The target is thioredoxin: MKPMLLDFSATWCGPCRMQKPILEELEKKYGDKVEFKVVDVDENQELASKYGIHAVPTLIIQKDGTEVKRFMGVTQGSVLAAELDKLL

The starting antibody Fv, numbered sequentially along each chain, is: VH: QITLKESGPTLVKPTQTLTLTCTFSGFSPGVPVVIDSWIRQPPGKALEWLASIGTFSLKYNNPSLKSRLTVTKDTSKNQVVLTMTNMDPVDTATYYCARINFIPDIWQGFSVWGQGTLVTVSS VL: DIQMTQSPSSLSTSVGDRVTITCRASQGIENDLAWYQQKPGKAPKLLIYAADKLESGVASRFSGSGSGTDFTFTISSLQPEDVATYFCQQFFDFPLTFGQGTKLEIK

All structures and binding outcomes here are computed predictions rather than measurements.

In round 1, the predicted effect of heavy-chain Val33→Leu + Leu58→Tyr is a large drop in target engagement from the starting design, which remains the incumbent. In that design, Val33 in CDR-H1 rests against target Asp42, and Leu58 in CDR-H2 lies against target Trp12, His54 and Ala55. The variant has no reliable pose. Both side chains grow, so crowding is plausible, but neither edit can be singled out.

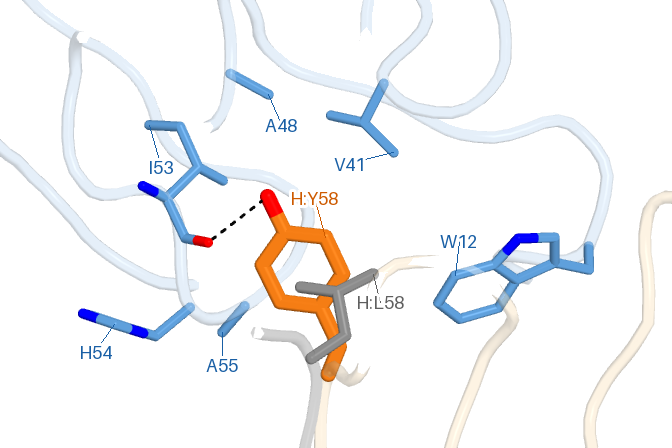
Heavy-chain Leu58→Tyr near target Trp12, His54 and Ala55, with the old side chain in gray, the new one in orange and target residues in blue. The close-ups each come from a single predicted structure, whose polar contacts are dashed; the discussion ignores those that don't recur across predictions.

If we introduce heavy-chain Ile35→Asn + Phe56→Trp in round 2, we can expect much looser binding. Ile35 offers a nonpolar surface to target Trp12, while Phe56 leans on target Gln45. Asparagine would put a polar amide beside the target's indole, and tryptophan would need extra room. Either could hurt, but the variant's placement is too uncertain to tell.

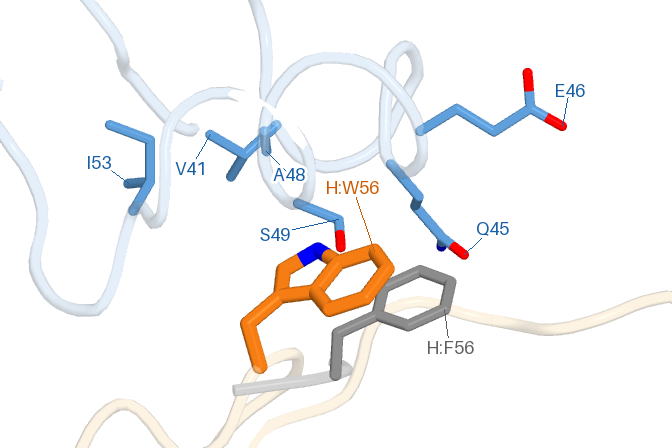
Heavy-chain Phe56→Trp, with target Val41, Gln45 and Ile53.

In round 3, scoring of heavy-chain Leu58→Trp + light-chain Phe94→Tyr places the variant far below the incumbent. A bulky double ring replaces the leucine beside target Trp12, His54 and Ala55, and Phe94, which only grazes Trp12, gains a hydroxyl. No dependable pose emerges. A poor fit at position 58 is a reasonable suspicion, though the pairing leaves it unproven.

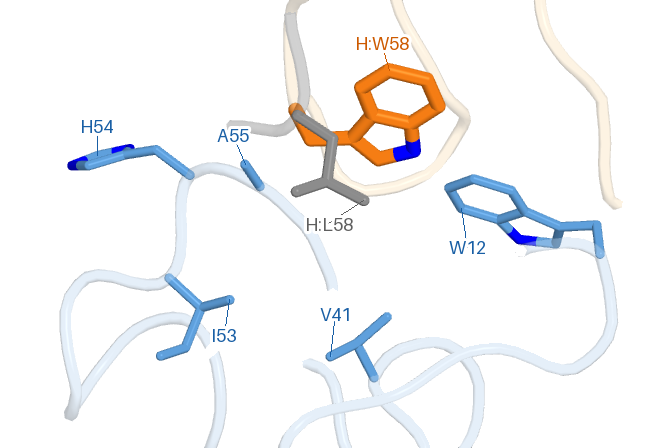
Heavy-chain Leu58→Trp laid onto the earlier design's pose, beside target Trp12, His54 and Ala55.

In round 4, heavy-chain Pro32→Lys greatly improves predicted engagement. The proline in CDR-H1 makes no lasting contact with the target, whereas lysine forms a salt bridge with target Glu43. Its long, positively charged side chain suits this acidic neighbor, and removing proline may also ease a constraint on the loop. The variant becomes the incumbent, carrying Lys32 forward.

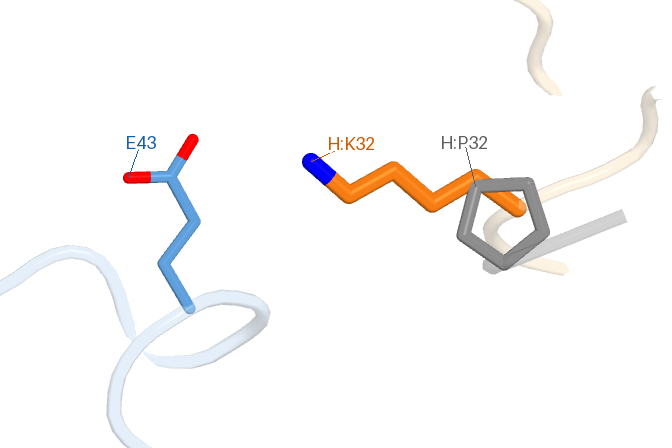
Heavy-chain Pro32→Lys, with target Glu43.

If we introduce heavy-chain Ile35→Thr + Asp105→Trp in round 5, the prediction is much looser binding. Threonine, smaller and more polar than isoleucine, loses the contact with target Trp12. In CDR-H3, Trp105 merely brushes target Thr11, as the aspartate does. The pair appears to surrender useful nonpolar packing while adding a large ring that finds little to rest on.

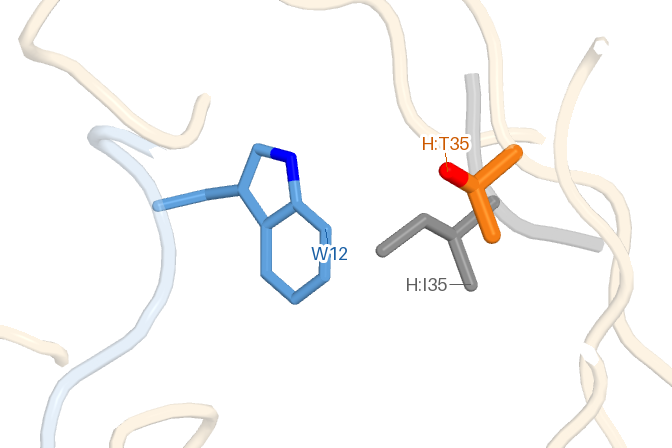
Heavy-chain Ile35→Thr, with target Trp12.

Scoring of heavy-chain Leu58→Gln in round 6 puts it far below the incumbent. The incumbent's leucine nestles among target Trp12, Ile53, His54, Ala55 and Val56, and with glutamine the complex cannot be modelled with confidence. Because this edit stands alone, it shows that position 58 matters in its own right. The likely reason is that this largely nonpolar site cannot repay an amide for the hydrogen bonds to water that it gives up on burial.

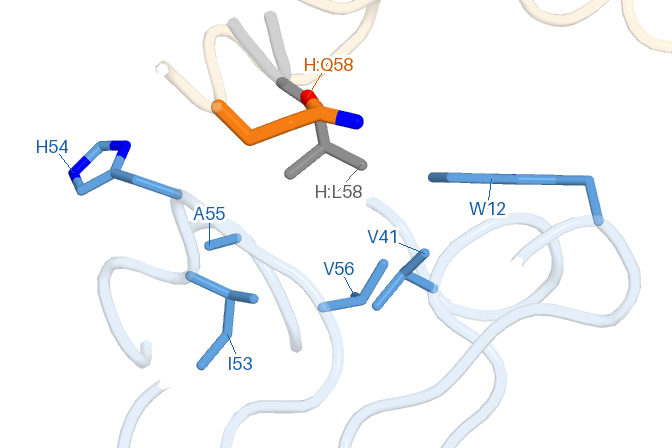
Heavy-chain Leu58→Gln, with target Trp12, Val41 and Ile53 through Val56.

In round 7, the computed effect of heavy-chain Phe102→Trp + light-chain Asp32→Glu is sharply reduced engagement. Phe102 in CDR-H3 contacts target Trp12, and tryptophan keeps that contact while also reaching target Thr11. Light-chain Glu32, like the aspartate, forms a salt bridge with target Arg17. The contacts therefore do not explain the loss, although either larger side chain might introduce strain.

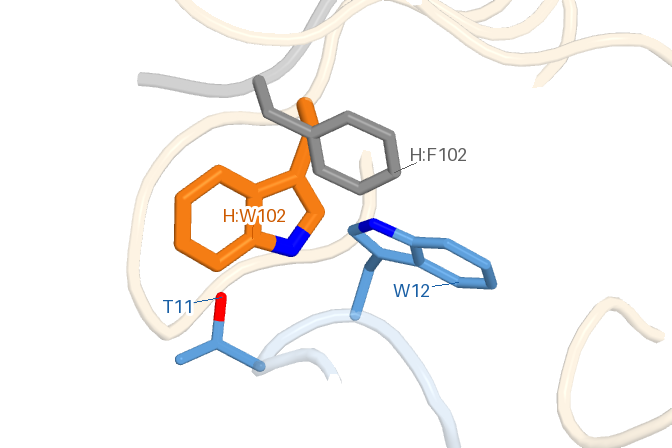
Heavy-chain Phe102→Trp, with target Thr11 and Trp12.

With heavy-chain Ile35→Leu + Leu58→Asn in round 8, we can expect far weaker binding. Both original residues touch target Trp12, and Leu58 also meets the target stretch from Ile53 to Val56. The variant yields no trustworthy pose. An amide at position 58 recalls round 6 and could account for the result, though the altered branching at position 35 may contribute.

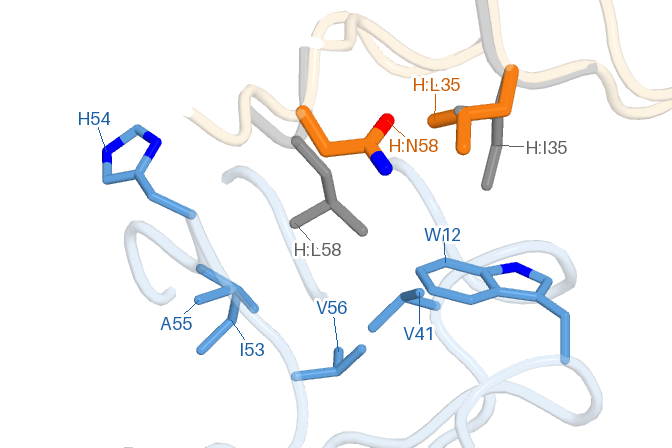
Heavy-chain Ile35→Leu + Leu58→Asn laid onto the earlier design's pose, with target Trp12 and Ile53 through Val56.

In round 9, scoring of heavy-chain Phe56→Ala + Phe102→Ile places the pair above the incumbent. Phe56 touches target Val41 and Gln45, while alanine keeps only Val41. Ile102 preserves the packing against target Trp12, and heavy-chain Lys59 gains a backbone-to-backbone hydrogen bond with target His54. Smaller nonpolar side chains may let the loops settle more comfortably, but the credit belongs to the pair. Both edits pass into the new incumbent.

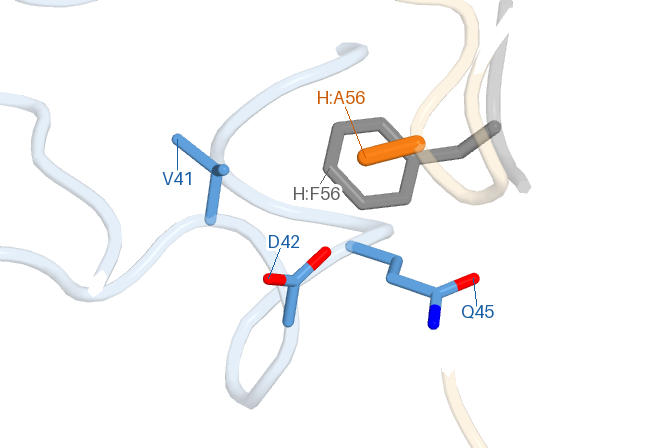
Heavy-chain Phe56→Ala, with target Val41, Asp42 and Gln45.

In round 10, heavy-chain Ser57→Tyr + light-chain Phe92→Thr greatly reduces modelled engagement. Ser57 skims target His54, whereas tyrosine finds no stable partner. In CDR-L3, Thr92 retains the backbone hydrogen bond with target Gly14 but loses the ring's packing against Gly14 and Met18. The bond between heavy-chain Lys59 and target His54 also disappears. Aromatic rings pair well with methionine and with the exposed backbone at glycine, so losing this ring is a plausible part of the cost.

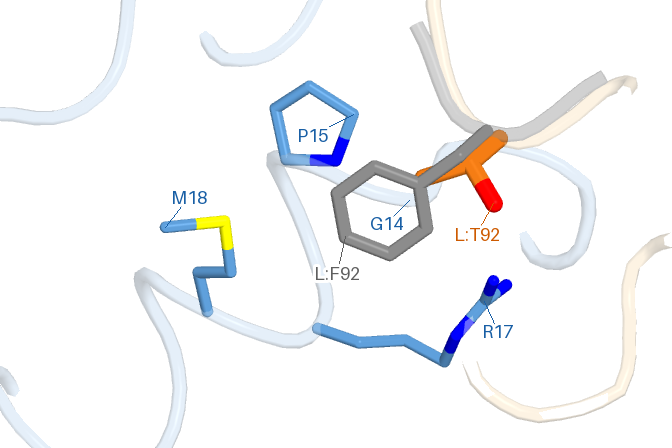
Light-chain Phe92→Thr, with target Gly14, Pro15 and Met18.

If we introduce heavy-chain Leu58→Tyr + Tyr60→Arg in round 11, predicted binding is much looser. Tyr58 still meets target Trp12, His54 and Ala55 but lacks leucine's contacts with Ile53 and Val56. Tyr60 rests on target Ala55 and hydrogen-bonds to the backbone of Val56, whereas arginine only grazes His54 and Ala55. Target Trp12 gains light-chain Phe91 as a partner but loses heavy-chain Trp107. Together, the edits seem to erode the fit of CDR-H2 along the target.

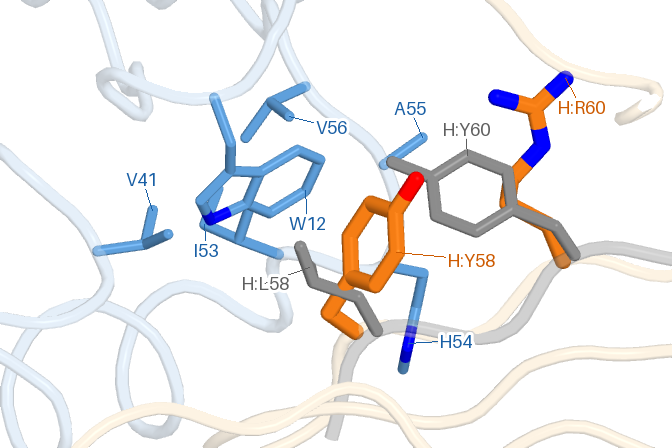
Heavy-chain Leu58→Tyr + Tyr60→Arg, with target Trp12 and Ile53 through Val56.

Scoring of heavy-chain Trp107→Arg in round 12 places it about level with the incumbent, which is retained. The tryptophan in CDR-H3 lies against target Thr11 and Trp12. Arginine instead lies along target Arg17, bringing like charges close together. The new packing may offset some repulsion, or the tryptophan may simply contribute little overall.

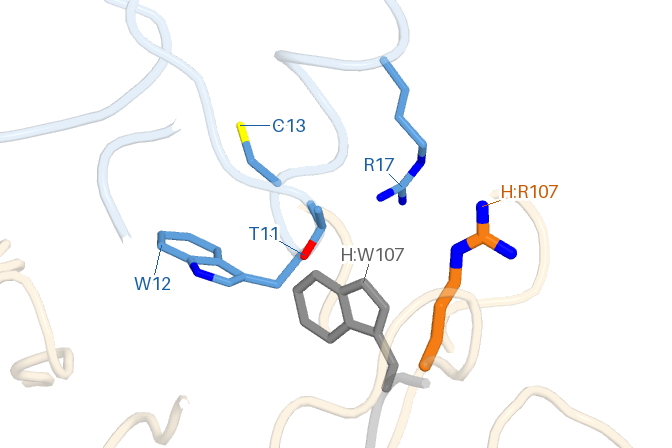
Heavy-chain Trp107→Arg, with target Thr11, Trp12 and Arg17.

In round 13, heavy-chain Trp107→Leu leaves predicted engagement comparable to the incumbent's. Leucine keeps the contact with target Trp12 and gives up the one with Thr11. As with arginine, the result suggests that a large aromatic ring is dispensable here. The edit is not carried forward.

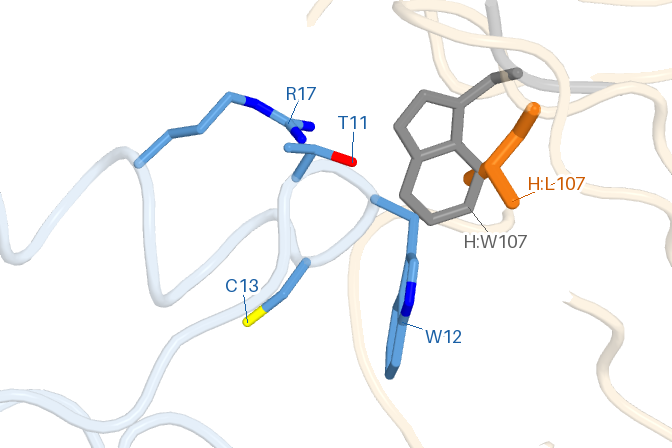
Heavy-chain Trp107→Leu, with target Thr11, Trp12 and Cys13.

If we introduce heavy-chain Leu58→Ile + light-chain Phe94→Ile in round 14, we can expect much weaker binding. The pose shifts, and Ile58 touches target Val41, Ile53 and His54, without leucine's contacts to Trp12, Ala55 and Val56. Light-chain Ile94 packs against target Trp12 and forms a backbone hydrogen bond with it, where phenylalanine hardly makes contact.

Elsewhere, heavy-chain Val34 and Thr55 gain hydrogen bonds from their backbones to target Gln45, and heavy-chain Ile35 replaces Val33 against target Asp42. Heavy-chain Lys59 loses its bond to target His54, and Tyr60 its packing on target Ala55. The new contacts apparently fail to make up for the disturbed CDR-H2 fit, though either edit could drive the shift.

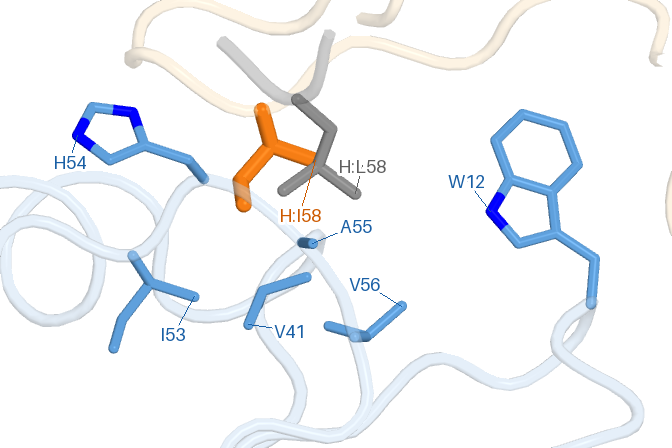
Heavy-chain Leu58→Ile, with target Trp12, Val41, Ile53 and His54.

In round 15, scoring of light-chain Phe92→Tyr puts it roughly level with the incumbent. Tyrosine preserves the backbone hydrogen bond with target Gly14 and the packing against Gly14 and Met18. It adds a side-chain hydrogen bond to the Gly14 backbone and contact with target Pro15, while light-chain Phe91 meets target Trp12. These additions bring no clear gain, suggesting that the shared ring does the useful work. The incumbent keeps Phe92.

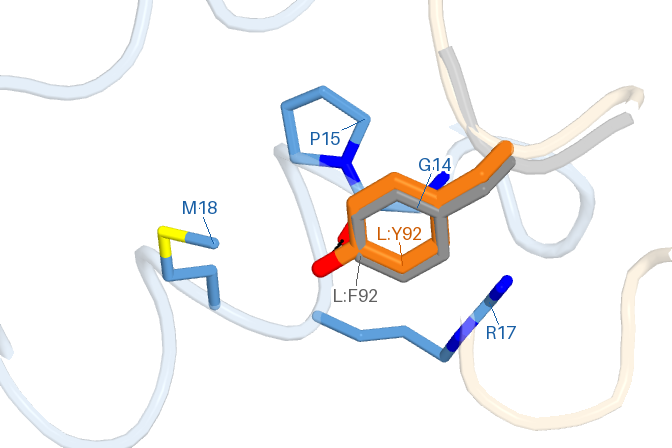
Light-chain Phe92→Tyr, with target Gly14, Pro15 and Met18.

In round 16, the predicted effect of heavy-chain Gly54→Ser + Trp107→Val is improved engagement. Gly54 has no persistent target contact, and serine just reaches target Trp12. Val107 stays against Trp12 while letting go of target Thr11. The bond from heavy-chain Lys59 to target His54 is lost, so it appears inessential. These contacts do not readily explain the gain, and neither edit is tested alone. Both enter the new incumbent.

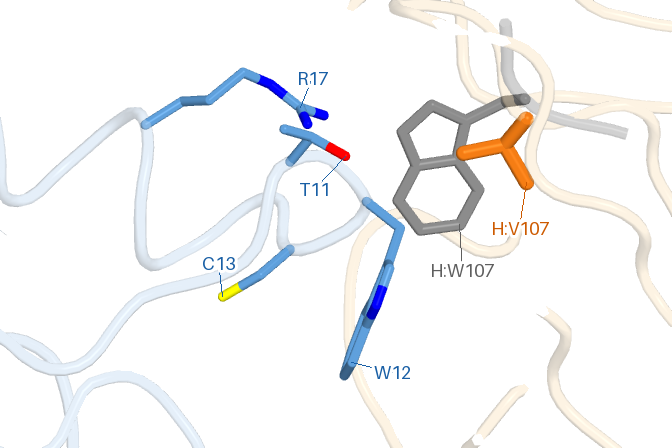
Heavy-chain Trp107→Val, with target Thr11, Trp12 and Arg17.

With light-chain Phe92→Val + Phe94→Tyr in round 17, we can expect much looser binding. Valine only brushes target Gly14 and Pro15, losing both the backbone hydrogen bond to Gly14 and the packing against Gly14 and Met18. Tyr94, like phenylalanine, remains at the fringe of target Trp12. The contacts point toward position 92, although Tyr94 also appears in the unfavorable pair of round 3 and cannot be cleared.

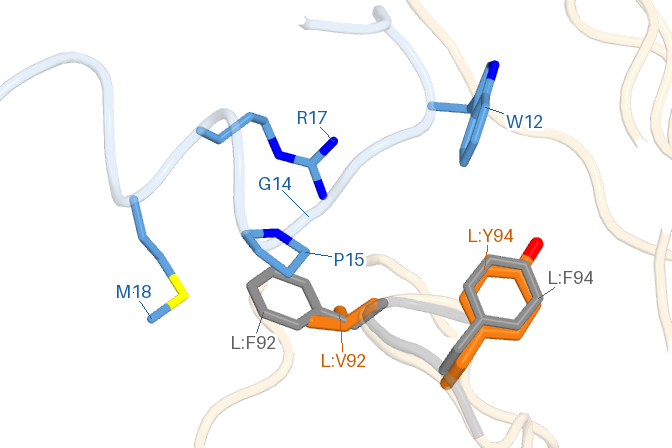
Light-chain Phe92→Val + Phe94→Tyr, with target Trp12, Gly14, Pro15 and Met18.

The best design overall is the incumbent from round 16, carrying heavy-chain Pro32→Lys + Gly54→Ser + Phe56→Ala + Phe102→Ile + Trp107→Val and an unchanged light chain. It ranks far above the start, and its interface is predicted with confidence.

Its sequence is: VH: QITLKESGPTLVKPTQTLTLTCTFSGFSPGVKVVIDSWIRQPPGKALEWLASISTASLKYNNPSLKSRLTVTKDTSKNQVVLTMTNMDPVDTATYYCARINIIPDIVQGFSVWGQGTLVTVSS VL: DIQMTQSPSSLSTSVGDRVTITCRASQGIENDLAWYQQKPGKAPKLLIYAADKLESGVASRFSGSGSGTDFTFTISSLQPEDVATYFCQQFFDFPLTFGQGTKLEIK

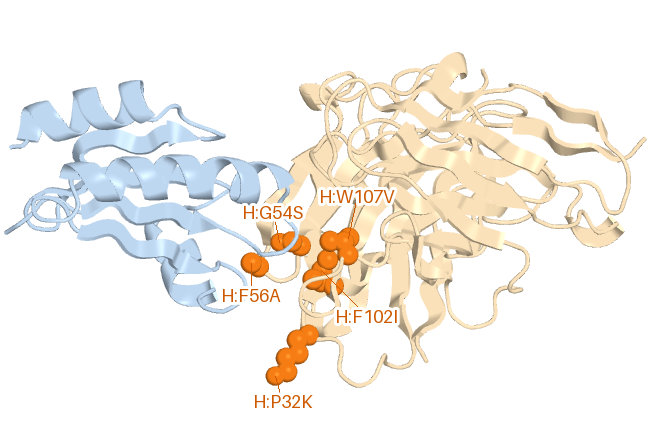
The whole final complex, with thioredoxin in pale blue, the binder in pale orange and side chains that differ from the start as orange spheres.

Against thioredoxin, the predictions favor a binder that surrounds target Trp12 with nonpolar side chains and fits closely along target Ile53 through Val56. Heavy-chain Leu58 spans both features and is the best-supported requirement: glutamine alone is strongly disfavored, as is every pair that replaces this leucine. Heavy-chain Tyr60 adds aromatic packing and a hydrogen bond to the target backbone, while heavy-chain Ile35, Ile102 and Val107 supply aliphatic surfaces for the indole. Position 107 is tolerant, and the favored pairs include small residues at heavy-chain 54 and 56.

Around this core, the predictions favor phenylalanine or tyrosine at light-chain 92, against target Gly14 and Met18, together with complementary charges. Light-chain Glu30 and Asp32 pair with target Arg17. Lysine at heavy-chain 32 gives the only gain traced to a single edit, although its salt bridge to target Glu43 is not among the final design's steady contacts. Heavy-chain Val33 on target Asp42 and light-chain Asp93 on target Pro15 complete the interface.

The changes to avoid are polar or bulky residues at heavy-chain 58 and, on the evidence of paired edits only, polar residues at heavy-chain 35 and loss of the ring at heavy-chain 60 or light-chain 92. Larger side chains and added contacts do not by themselves improve predicted binding, and both favorable pairs trade aromatic bulk for compact aliphatic side chains.